Engineer: The target is a bacteriophage protein from Enterobacterales, possibly a single domain: MFIPTDILRAALLCVAGEKETREYLKGVYITPTHIKATDGRALVMMEHGCEVGNDIDGVFVFDGDIPDEAVEAEMTAIIADGGNWYAVHYDENEKPICSNMLELLDCQYPDFSKVLPPDPEQCDELPMFGAQLLALPYLMFRHGFGPVKFKPYGKRAPCQLLLDPATNHLYGNPFLVIMPLHSNAFELCQEALNEKGI

The starting nanobody is: QVQLVESGGGLVQAGGSLRLSCAASRSIFSISVMGWYRQAPGKQRELVADILEMGITNYADSVKGRFTIARDNAKNTAYLQMNSLKPEDTAVYYCNARIGGRKPETLWGQGTQVTVSS

Co-folded model of the target and the binder:
Amino acid sequence: MFIPTDILRAALLCVAGEKETREYLKGVYITPTHIKATDGRALVMMEHGCEVGNDIDGVFVFDGDIPDEAVEAEMTAIIADGGNWYAVHYDENEKPICSNMLELLDCQYPDFSKVLPPDPEQCDELPMFGAQLLALPYLMFRHGFGPVKFKPYGKRAPCQLLLDPATNHLYGNPFLVIMPLHSNAFELCQEALNEKGI
Amino acid sequence: QVQLVESGGGLVQAGGSLRLSCAASRSIFSISVMGWYRQAPGKQRELVADILEMGITNYADSVKGRFTIARDNAKNTAYLQMNSLKPEDTAVYYCNARIGGRKPETLWGQGTQVTVSS
Repeated sequence: MFIPTDILRAALLCVAGEKETREYLKGVYITPTHIKATDGRALVMMEHGCEVGNDIDGVFVFDGDIPDEAVEAEMTAIIADGGNWYAVHYDENEKPICSNMLELLDCQYPDFSKVLPPDPEQCDELPMFGAQLLALPYLMFRHGFGPVKFKPYGKRAPCQLLLDPATNHLYGNPFLVIMPLHSNAFELCQEALNEKGI
Repeated sequence: QVQLVESGGGLVQAGGSLRLSCAASRSIFSISVMGWYRQAPGKQRELVADILEMGITNYADSVKGRFTIARDNAKNTAYLQMNSLKPEDTAVYYCNARIGGRKPETLWGQGTQVTVSS
């Protein structure tokens, strides 16, 4: 299976960190048609565009980030060899640059099909977000035009981030969802400062 | 500091039901995942059920169709409804939560005994 390296890199930005106890949240879920990732507060799903001879359906944990020498890789192959799994990164000339070791997990992956409520709730207040979640479309989508439209489903409900048509074309129609903070987040920040005597 | 307060559990006959509850104290950052692990004597701790902040659920195969996890994000509380209980479900059940932010934290509850008599 060959996946655009940029799509794989974008998905890896949504996996949970090394201290996560739930192994399935540390991996990307690769299906015959899609790549999916979530850390519980954000999720992404993209069409990877691989149309031929594709039987891969599994949760893969990477041994680390895609190495810096592969920052401009064009395509990544997900391959099994000798009982081990690898992601091999190729340049635009089909030459191998480097690889990651993969662990294929024996687990199920959460179903994203019902993450959004059927209809948006009317909301007078703009939702609040952690700054790290607001950075995701910038970090994920290095190409495309770059405007992002917010589609909140309520003040405490998921918010879909809608991407521009060029980003949708280049990144397999991303389905990107982030969770807002509670409405009292600034109050809690002020309480924390007061406890420190500031 | 965020704390988890667990309730529920106890002794029940096979085929019976129990409901576990886990409430987290207030936090600047939301709780990205809540769920339960369980540990039977002489066995490794295993995941039972998770619910992500956005409402997505995940279940162990051994409990699918019998257990239902839900959460109330306004109260930072998760609930595990355990139906059709079997003697094999006997274990200590631990609430687990992941708090977001720049340095995500993992919290464990004290554990709640569930005993299913045959």

Numbering is sequential along each chain. Where does the nanobody sit?

Analyst: Every structure and effect here comes from a model's prediction of the interface, not from measurement. CDR2 lies across target Arg22, Tyr24 and a largely hydrophobic patch including Leu43, Pro110, Val115 and Met179. CDR1 reaches the target helix bearing Leu188, while CDR3 meets target Glu20, Arg22 and Arg41.

Engineer: Does Ile28Val+Ser32Thr+Gly100Gln make this binder stickier to the target?

Analyst: No, about equally sticky in the prediction. Val28 keeps isoleucine's contacts with target Leu188 and Cys189. Thr32 and Gln100 lean on target Arg41 without evident benefit, so the start remains the working design.

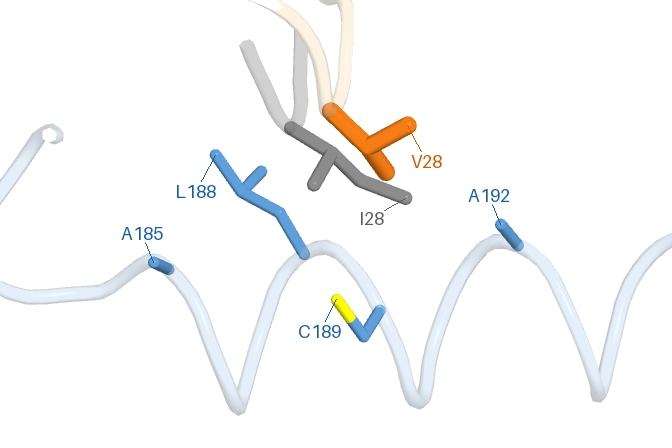
Ile28Val near target Leu188 and Cys189, with the old side chain gray, the new one orange and target residues blue. Here and below, any dashes link polar atoms that lie close in one sampled model; the text follows the consensus of the predictions, so the two can differ.

Engineer: What is the expected binding outcome of Arg26Leu+Ser27Leu+Ile56Val?

Analyst: Probably greatly diminished binding, with no reliable pose. Leu26 cannot keep arginine's salt bridge to target Glu191, and Val56 offers less bulk to target Pro110, Phe112 and Val115. Either could matter.

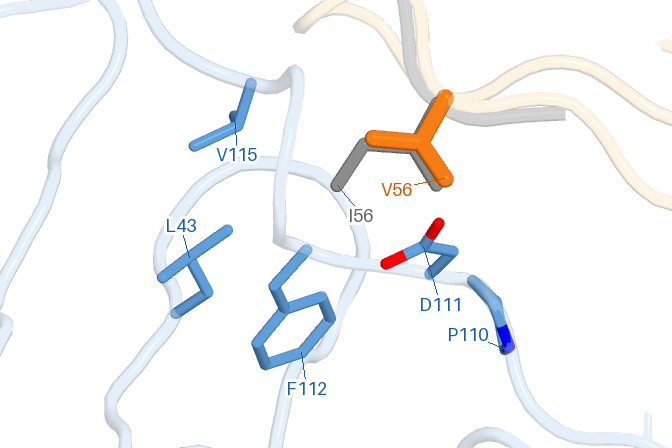
Ile56Val beside target Pro110, Phe112 and Val115.

Engineer: In which direction does Asp50Phe+Leu52Phe push binding?

Analyst: Sharply downward, the model predicts, and it cannot place the binder confidently. Leu52 rests on target Gly40, while Asp50 makes a salt bridge to target Arg22 and a hydrogen bond to Tyr24. Phenylalanine can form neither bond, a plausible cause.

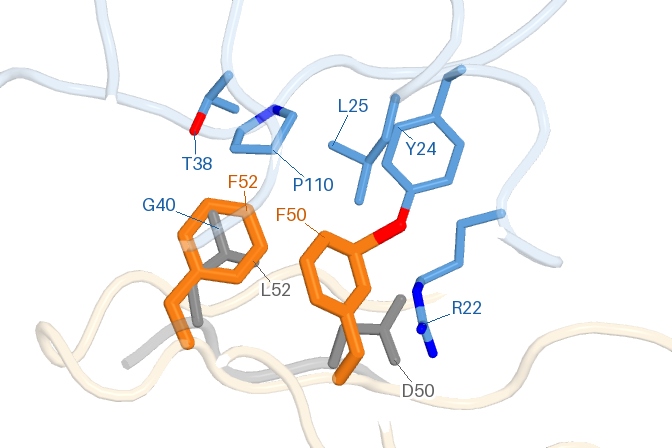
Asp50Phe and Leu52Phe near target Arg22, Tyr24 and Gly40.

Engineer: Is the binder stickier with Glu53Ser+Arg98Asp?

Analyst: No, predicted binding is about the same. Ser53 stays against target Met179 and adds hydrogen bonds to Gly40's backbone. Position 98 trades a salt bridge with target Glu20 for one with Arg22, but now puts a negative charge near Glu20. Gains and costs may cancel.

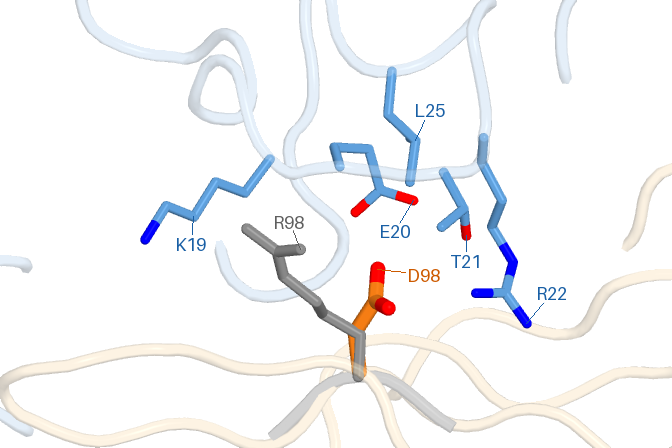
Arg98Asp near target Glu20 and Arg22.

Engineer: What is expected from Val33Met+Leu52Phe?

Analyst: Probably improved binding, and this becomes the working design. Met33 keeps valine's contact with target Arg22 and adds Leu25 and Gly40. Phe52 extends beyond target Gly40 to Thr38 and Pro110. The larger side chains seem to fill spare room, which also casts suspicion on Asp50Phe in the earlier pairing.

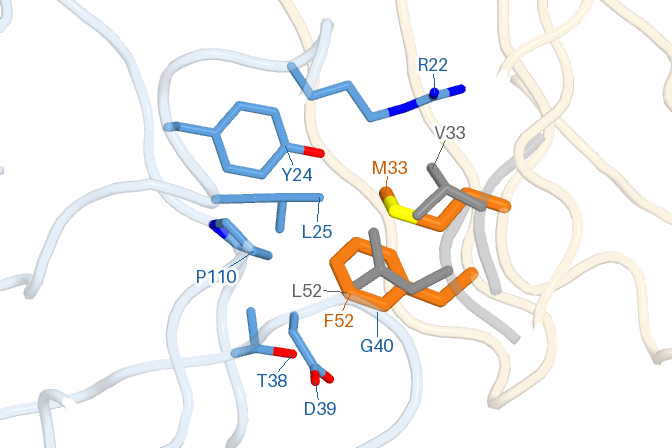
Val33Met and Leu52Phe among target Arg22, Leu25, Thr38, Gly40 and Pro110.

Engineer: Which way does Asp50Tyr+Glu53Tyr push binding?

Analyst: Far downward in the prediction, leaving no trustworthy pose. Tyr50 removes the charge paired with target Arg22, and Tyr53 brings a bulky ring to where glutamate meets target Met179. Their effects cannot be separated.

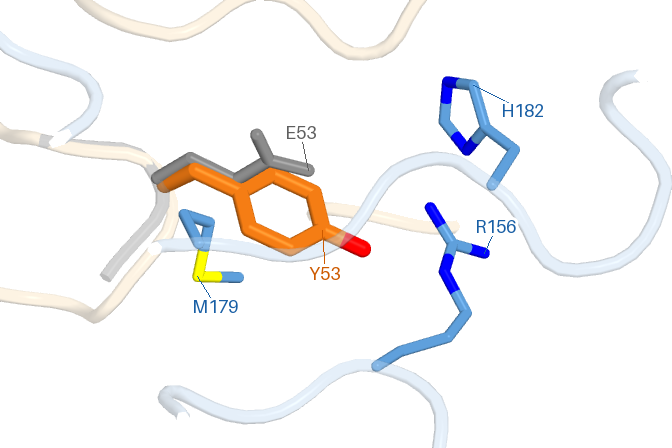
Glu53Tyr, laid onto the working design's pose, near target Met179 and His182.

Engineer: Does Ser30Asp+Arg102Lys make it stickier?

Analyst: No, about equally sticky as modelled. Either residue at 30 only grazes target Pro180 to His182, and Lys102 loses arginine's faint contact with target Gln132. Such peripheral side chains probably contribute little.

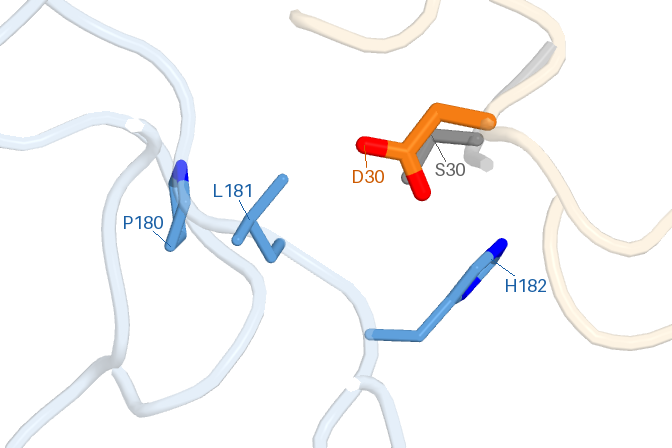
Ser30Asp beside target Pro180, Leu181 and His182.

Engineer: What is the expected outcome of Met33Gly+Asn96Tyr?

Analyst: Probably much weaker binding, with the pose unresolved. Gly33 has no side chain to lay against target Arg22 and Leu25, and a large ring replaces the Asn96 amide that hydrogen-bonds to Arg22. Both could disturb that arginine's surroundings.

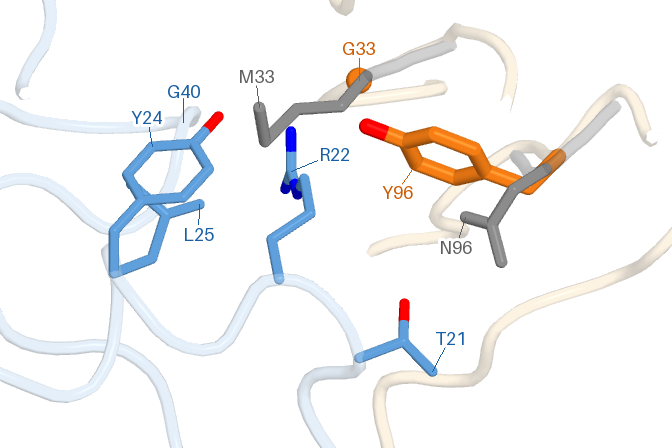
Met33Gly and Asn96Tyr around target Arg22 and Leu25.

Engineer: Where does Ser27Glu+Gly101Pro push binding?

Analyst: Nowhere; predicted binding stays put. Glu27, like serine, only brushes the target near Leu188. Pro101 preserves glycine's backbone hydrogen bond to target Arg41, so the loop apparently tolerates the stiffer residue.

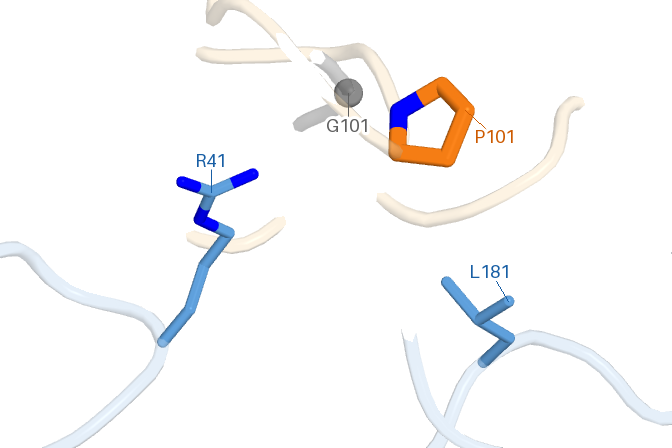
Gly101Pro near target Arg41 and Leu181.

Engineer: Does Tyr59His+Asn96Leu make it stickier?

Analyst: No, far less sticky by prediction, and no dependable pose emerges. Tyr59 hardly reaches target Gln108, so suspicion falls on Leu96, which resembles asparagine in size but whose side chain cannot hydrogen-bond to target Arg22.

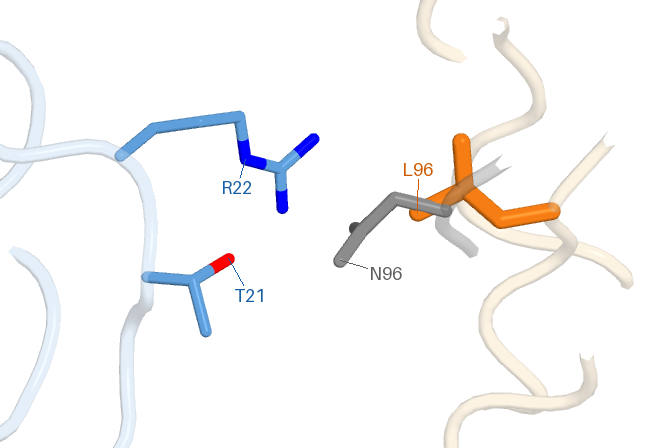
Asn96Leu near target Thr21 and Arg22.

Engineer: What outcome is expected for Phe29Asn+Met33Val?

Analyst: Probably improved binding, giving a new working design. Asn29 settles against target Leu188, where phenylalanine has no stable contact. Val33, the original residue, touches only target Arg22, while Phe52 trades target Thr38 for Tyr24. Methionine is evidently dispensable here, though the contacts don't fully explain the gain.

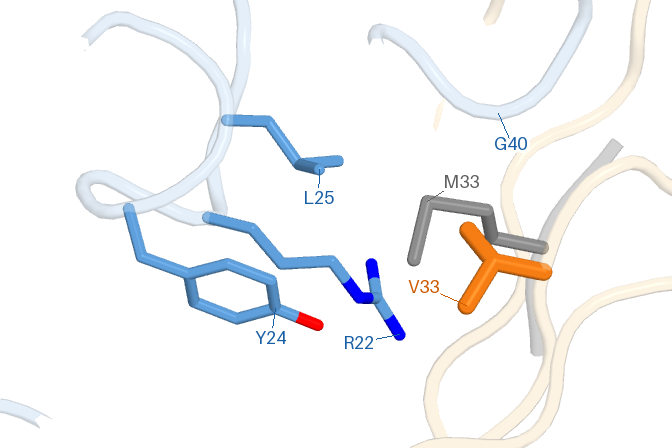
Met33Val near target Arg22, Tyr24, Leu25 and Gly40.

Engineer: In which direction does Asn29Gly+Glu53Arg push binding?

Analyst: Steeply downward, as predicted. Gly29 gives up target Leu188 for a backbone hydrogen bond to His182. Arg53 stays on target Met179 but swaps glutamate's hydrogen bond to His182 for one to Pro180's backbone. Binder Asn96 also loses its backbone bond to target Arg22. Charge reversal or a looser CDR1 might be responsible.

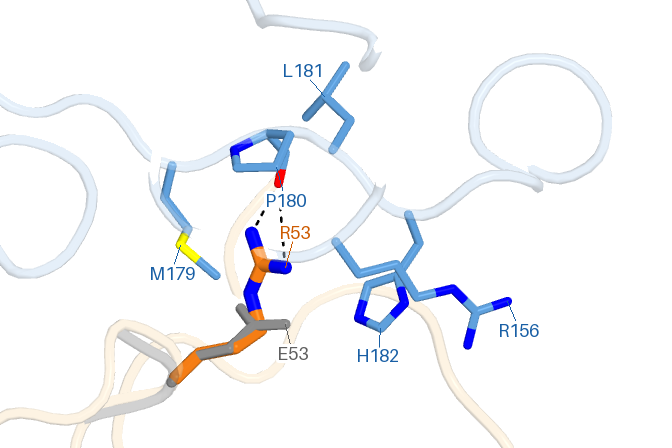
Glu53Arg near target Arg156, Met179, Pro180 and His182.

Engineer: Is it stickier with Ser27His+Met54Phe+Asn58Ile?

Analyst: No, the predicted stickiness is similar. His27 remains peripheral. Phe54 occupies methionine's hydrophobic patch and reaches further, to target Pro158, Val177 and Ile178. Ile58 retains asparagine's packing but loses its hydrogen bond to target Gln108's backbone. Broader contact brings no net gain here.

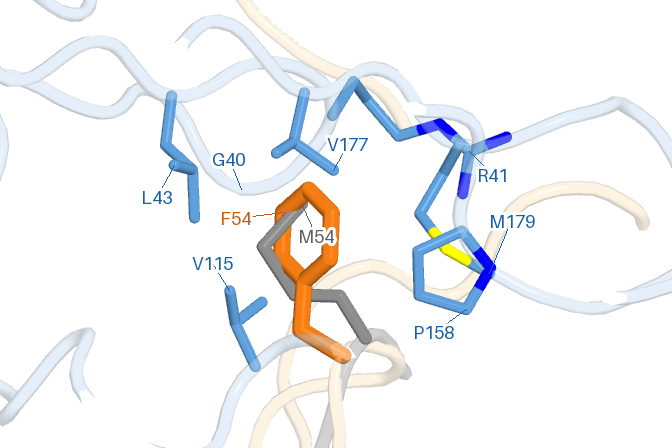
Met54Phe among target Leu43, Val115, Pro158, Val177 and Met179.

Engineer: What is the expected outcome of Asn29Leu+Arg98Asn?

Analyst: Probably diminished binding. Leu29 spreads from target Leu188 to Ala185 and Cys189, while Asn98 replaces the salt bridge to target Glu20 with hydrogen bonds to Glu20 and Thr21. Binder Asn58 loses target Tyr24 and Gln108, which may outweigh the new packing.

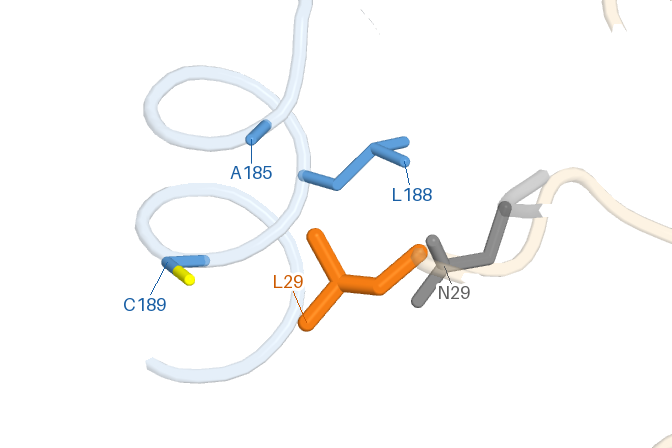
Asn29Leu against target Ala185, Leu188 and Cys189.

Engineer: Which way does Arg98Asn+Gly100Glu+Arg102Ile push binding?

Analyst: Upward in the prediction, so this becomes the working design. Asn98 gives up the salt bridge but hydrogen-bonds to target Glu20 and Arg22. Two previously unengaged positions join in: Glu100 lies against the positive target Arg41, and hydrophobic Ile102 against target Cys189 and Ala192. Asn29 leaves target Leu188. Since Asn98 also appears in the preceding, poorer design, its partners may matter, but none is tested alone.

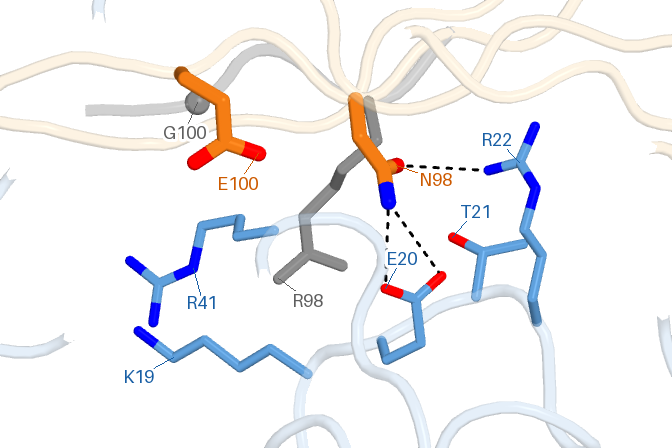
Arg98Asn and Gly100Glu near target Glu20, Arg22 and Arg41.

Engineer: Does Asp50Ile+Asn58Trp make it stickier?

Analyst: No, much less sticky as modelled, with no credible pose. Ile50 cannot bond to target Arg22 or Tyr24. Tryptophan may also crowd the spot where Asn58 fits against target Tyr24 and Gln108 to Pro110.

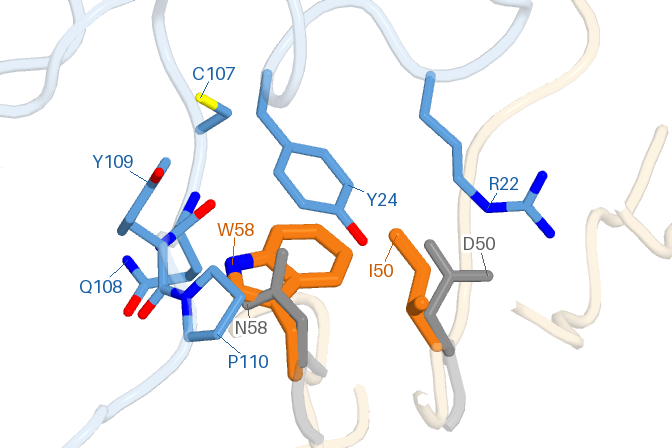
Asp50Ile and Asn58Trp, laid onto the working design's pose, near target Arg22, Tyr24 and Gln108.

Engineer: What is expected of Phe52Val+Asn98Ser+Ile102Val?

Analyst: Probably greatly diminished binding. Val52 keeps target Gly40 but loses Tyr24, Leu25 and Pro110, and Val102 leaves target Cys189 and Ala192. Ser98 retains asparagine's hydrogen-bond partners, so lost hydrophobic packing is the likelier cause.

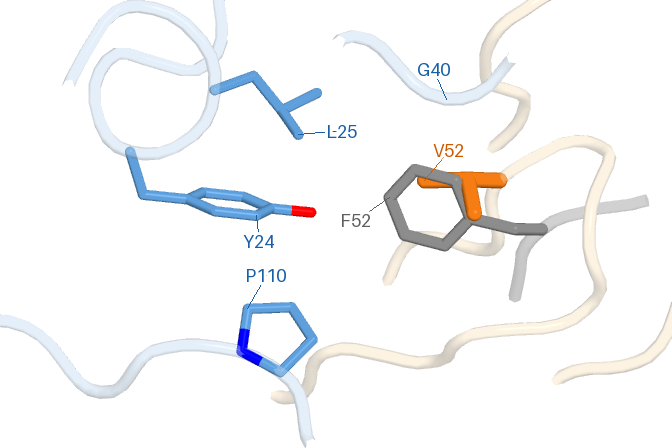
Phe52Val near target Tyr24, Leu25, Gly40 and Pro110.

Engineer: In which direction does Asp50Ser+Thr57Val push binding?

Analyst: Strongly downward, the model predicts. Ser50 hydrogen-bonds to target Arg22 and Tyr24 but cannot form the salt bridge, and binder Asn96 loses its backbone bond to Arg22. Position 57 only skims target Pro110 and Asp111 either way, suggesting that polarity at 50 cannot replace charge.

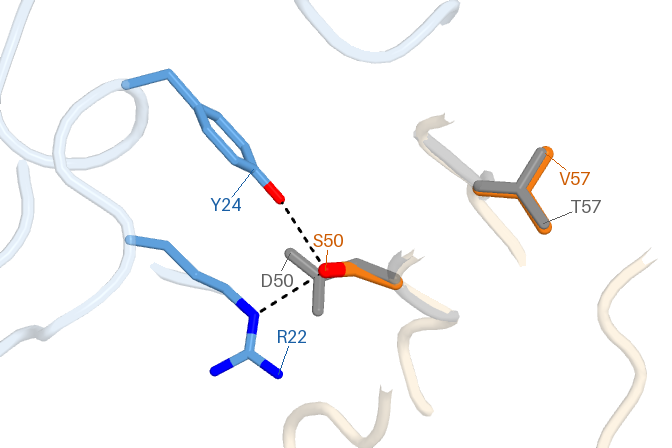
Asp50Ser and Thr57Val, with target Arg22 and Tyr24.

Engineer: Which design is best overall?

Analyst: The working design, carrying Phe29Asn+Leu52Phe+Arg98Asn+Gly100Glu+Arg102Ile, has a confidently modelled interface and is predicted to bind far better than the start: QVQLVESGGGLVQAGGSLRLSCAASRSINSISVMGWYRQAPGKQRELVADIFEMGITNYADSVKGRFTIARDNAKNTAYLQMNSLKPEDTAVYYCNANIEGIKPETLWGQGTQVTVSS

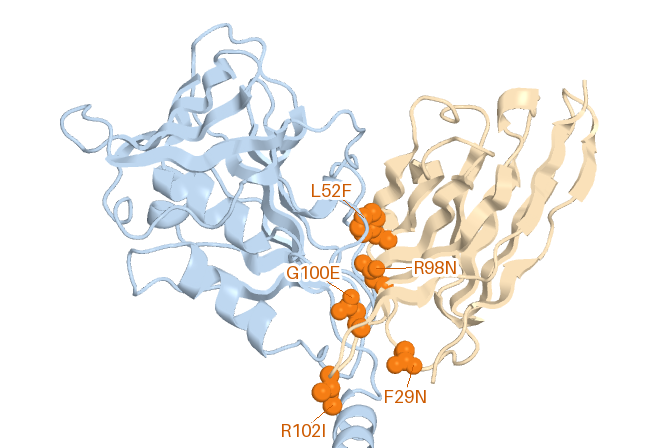
The final complex, target pale blue and binder pale orange, with side chains that differ from the start as orange spheres.

Engineer: What does this target want from a binder?

Analyst: The predictions favor a polar network around target Arg22: a negative charge at binder position 50, an amide at 96 and a hydrogen-bonding residue at 98. Every design replacing Asp50 or Asn96 fares far worse, although each carries another substitution too.

Beside that network, they favor hydrophobic packing: an aromatic ring at binder 52 against target Tyr24, Leu25 and Pro110, methionine or phenylalanine at 54 near target Leu43 and Met179, and isoleucine at 56 against target Phe112. At the edges, the best design pairs Arg26 with target Glu191, Glu100 with target Arg41, and Ile102 with target Cys189 and Ala192.

Binder positions 27 and 30 appear tolerant. With the caveat that the substitutions come in groups, the predictions argue against shrinking 52, 56 or 102, glycine at 29 or 33, tyrosine or arginine at 53, and above all losing the charge at 50.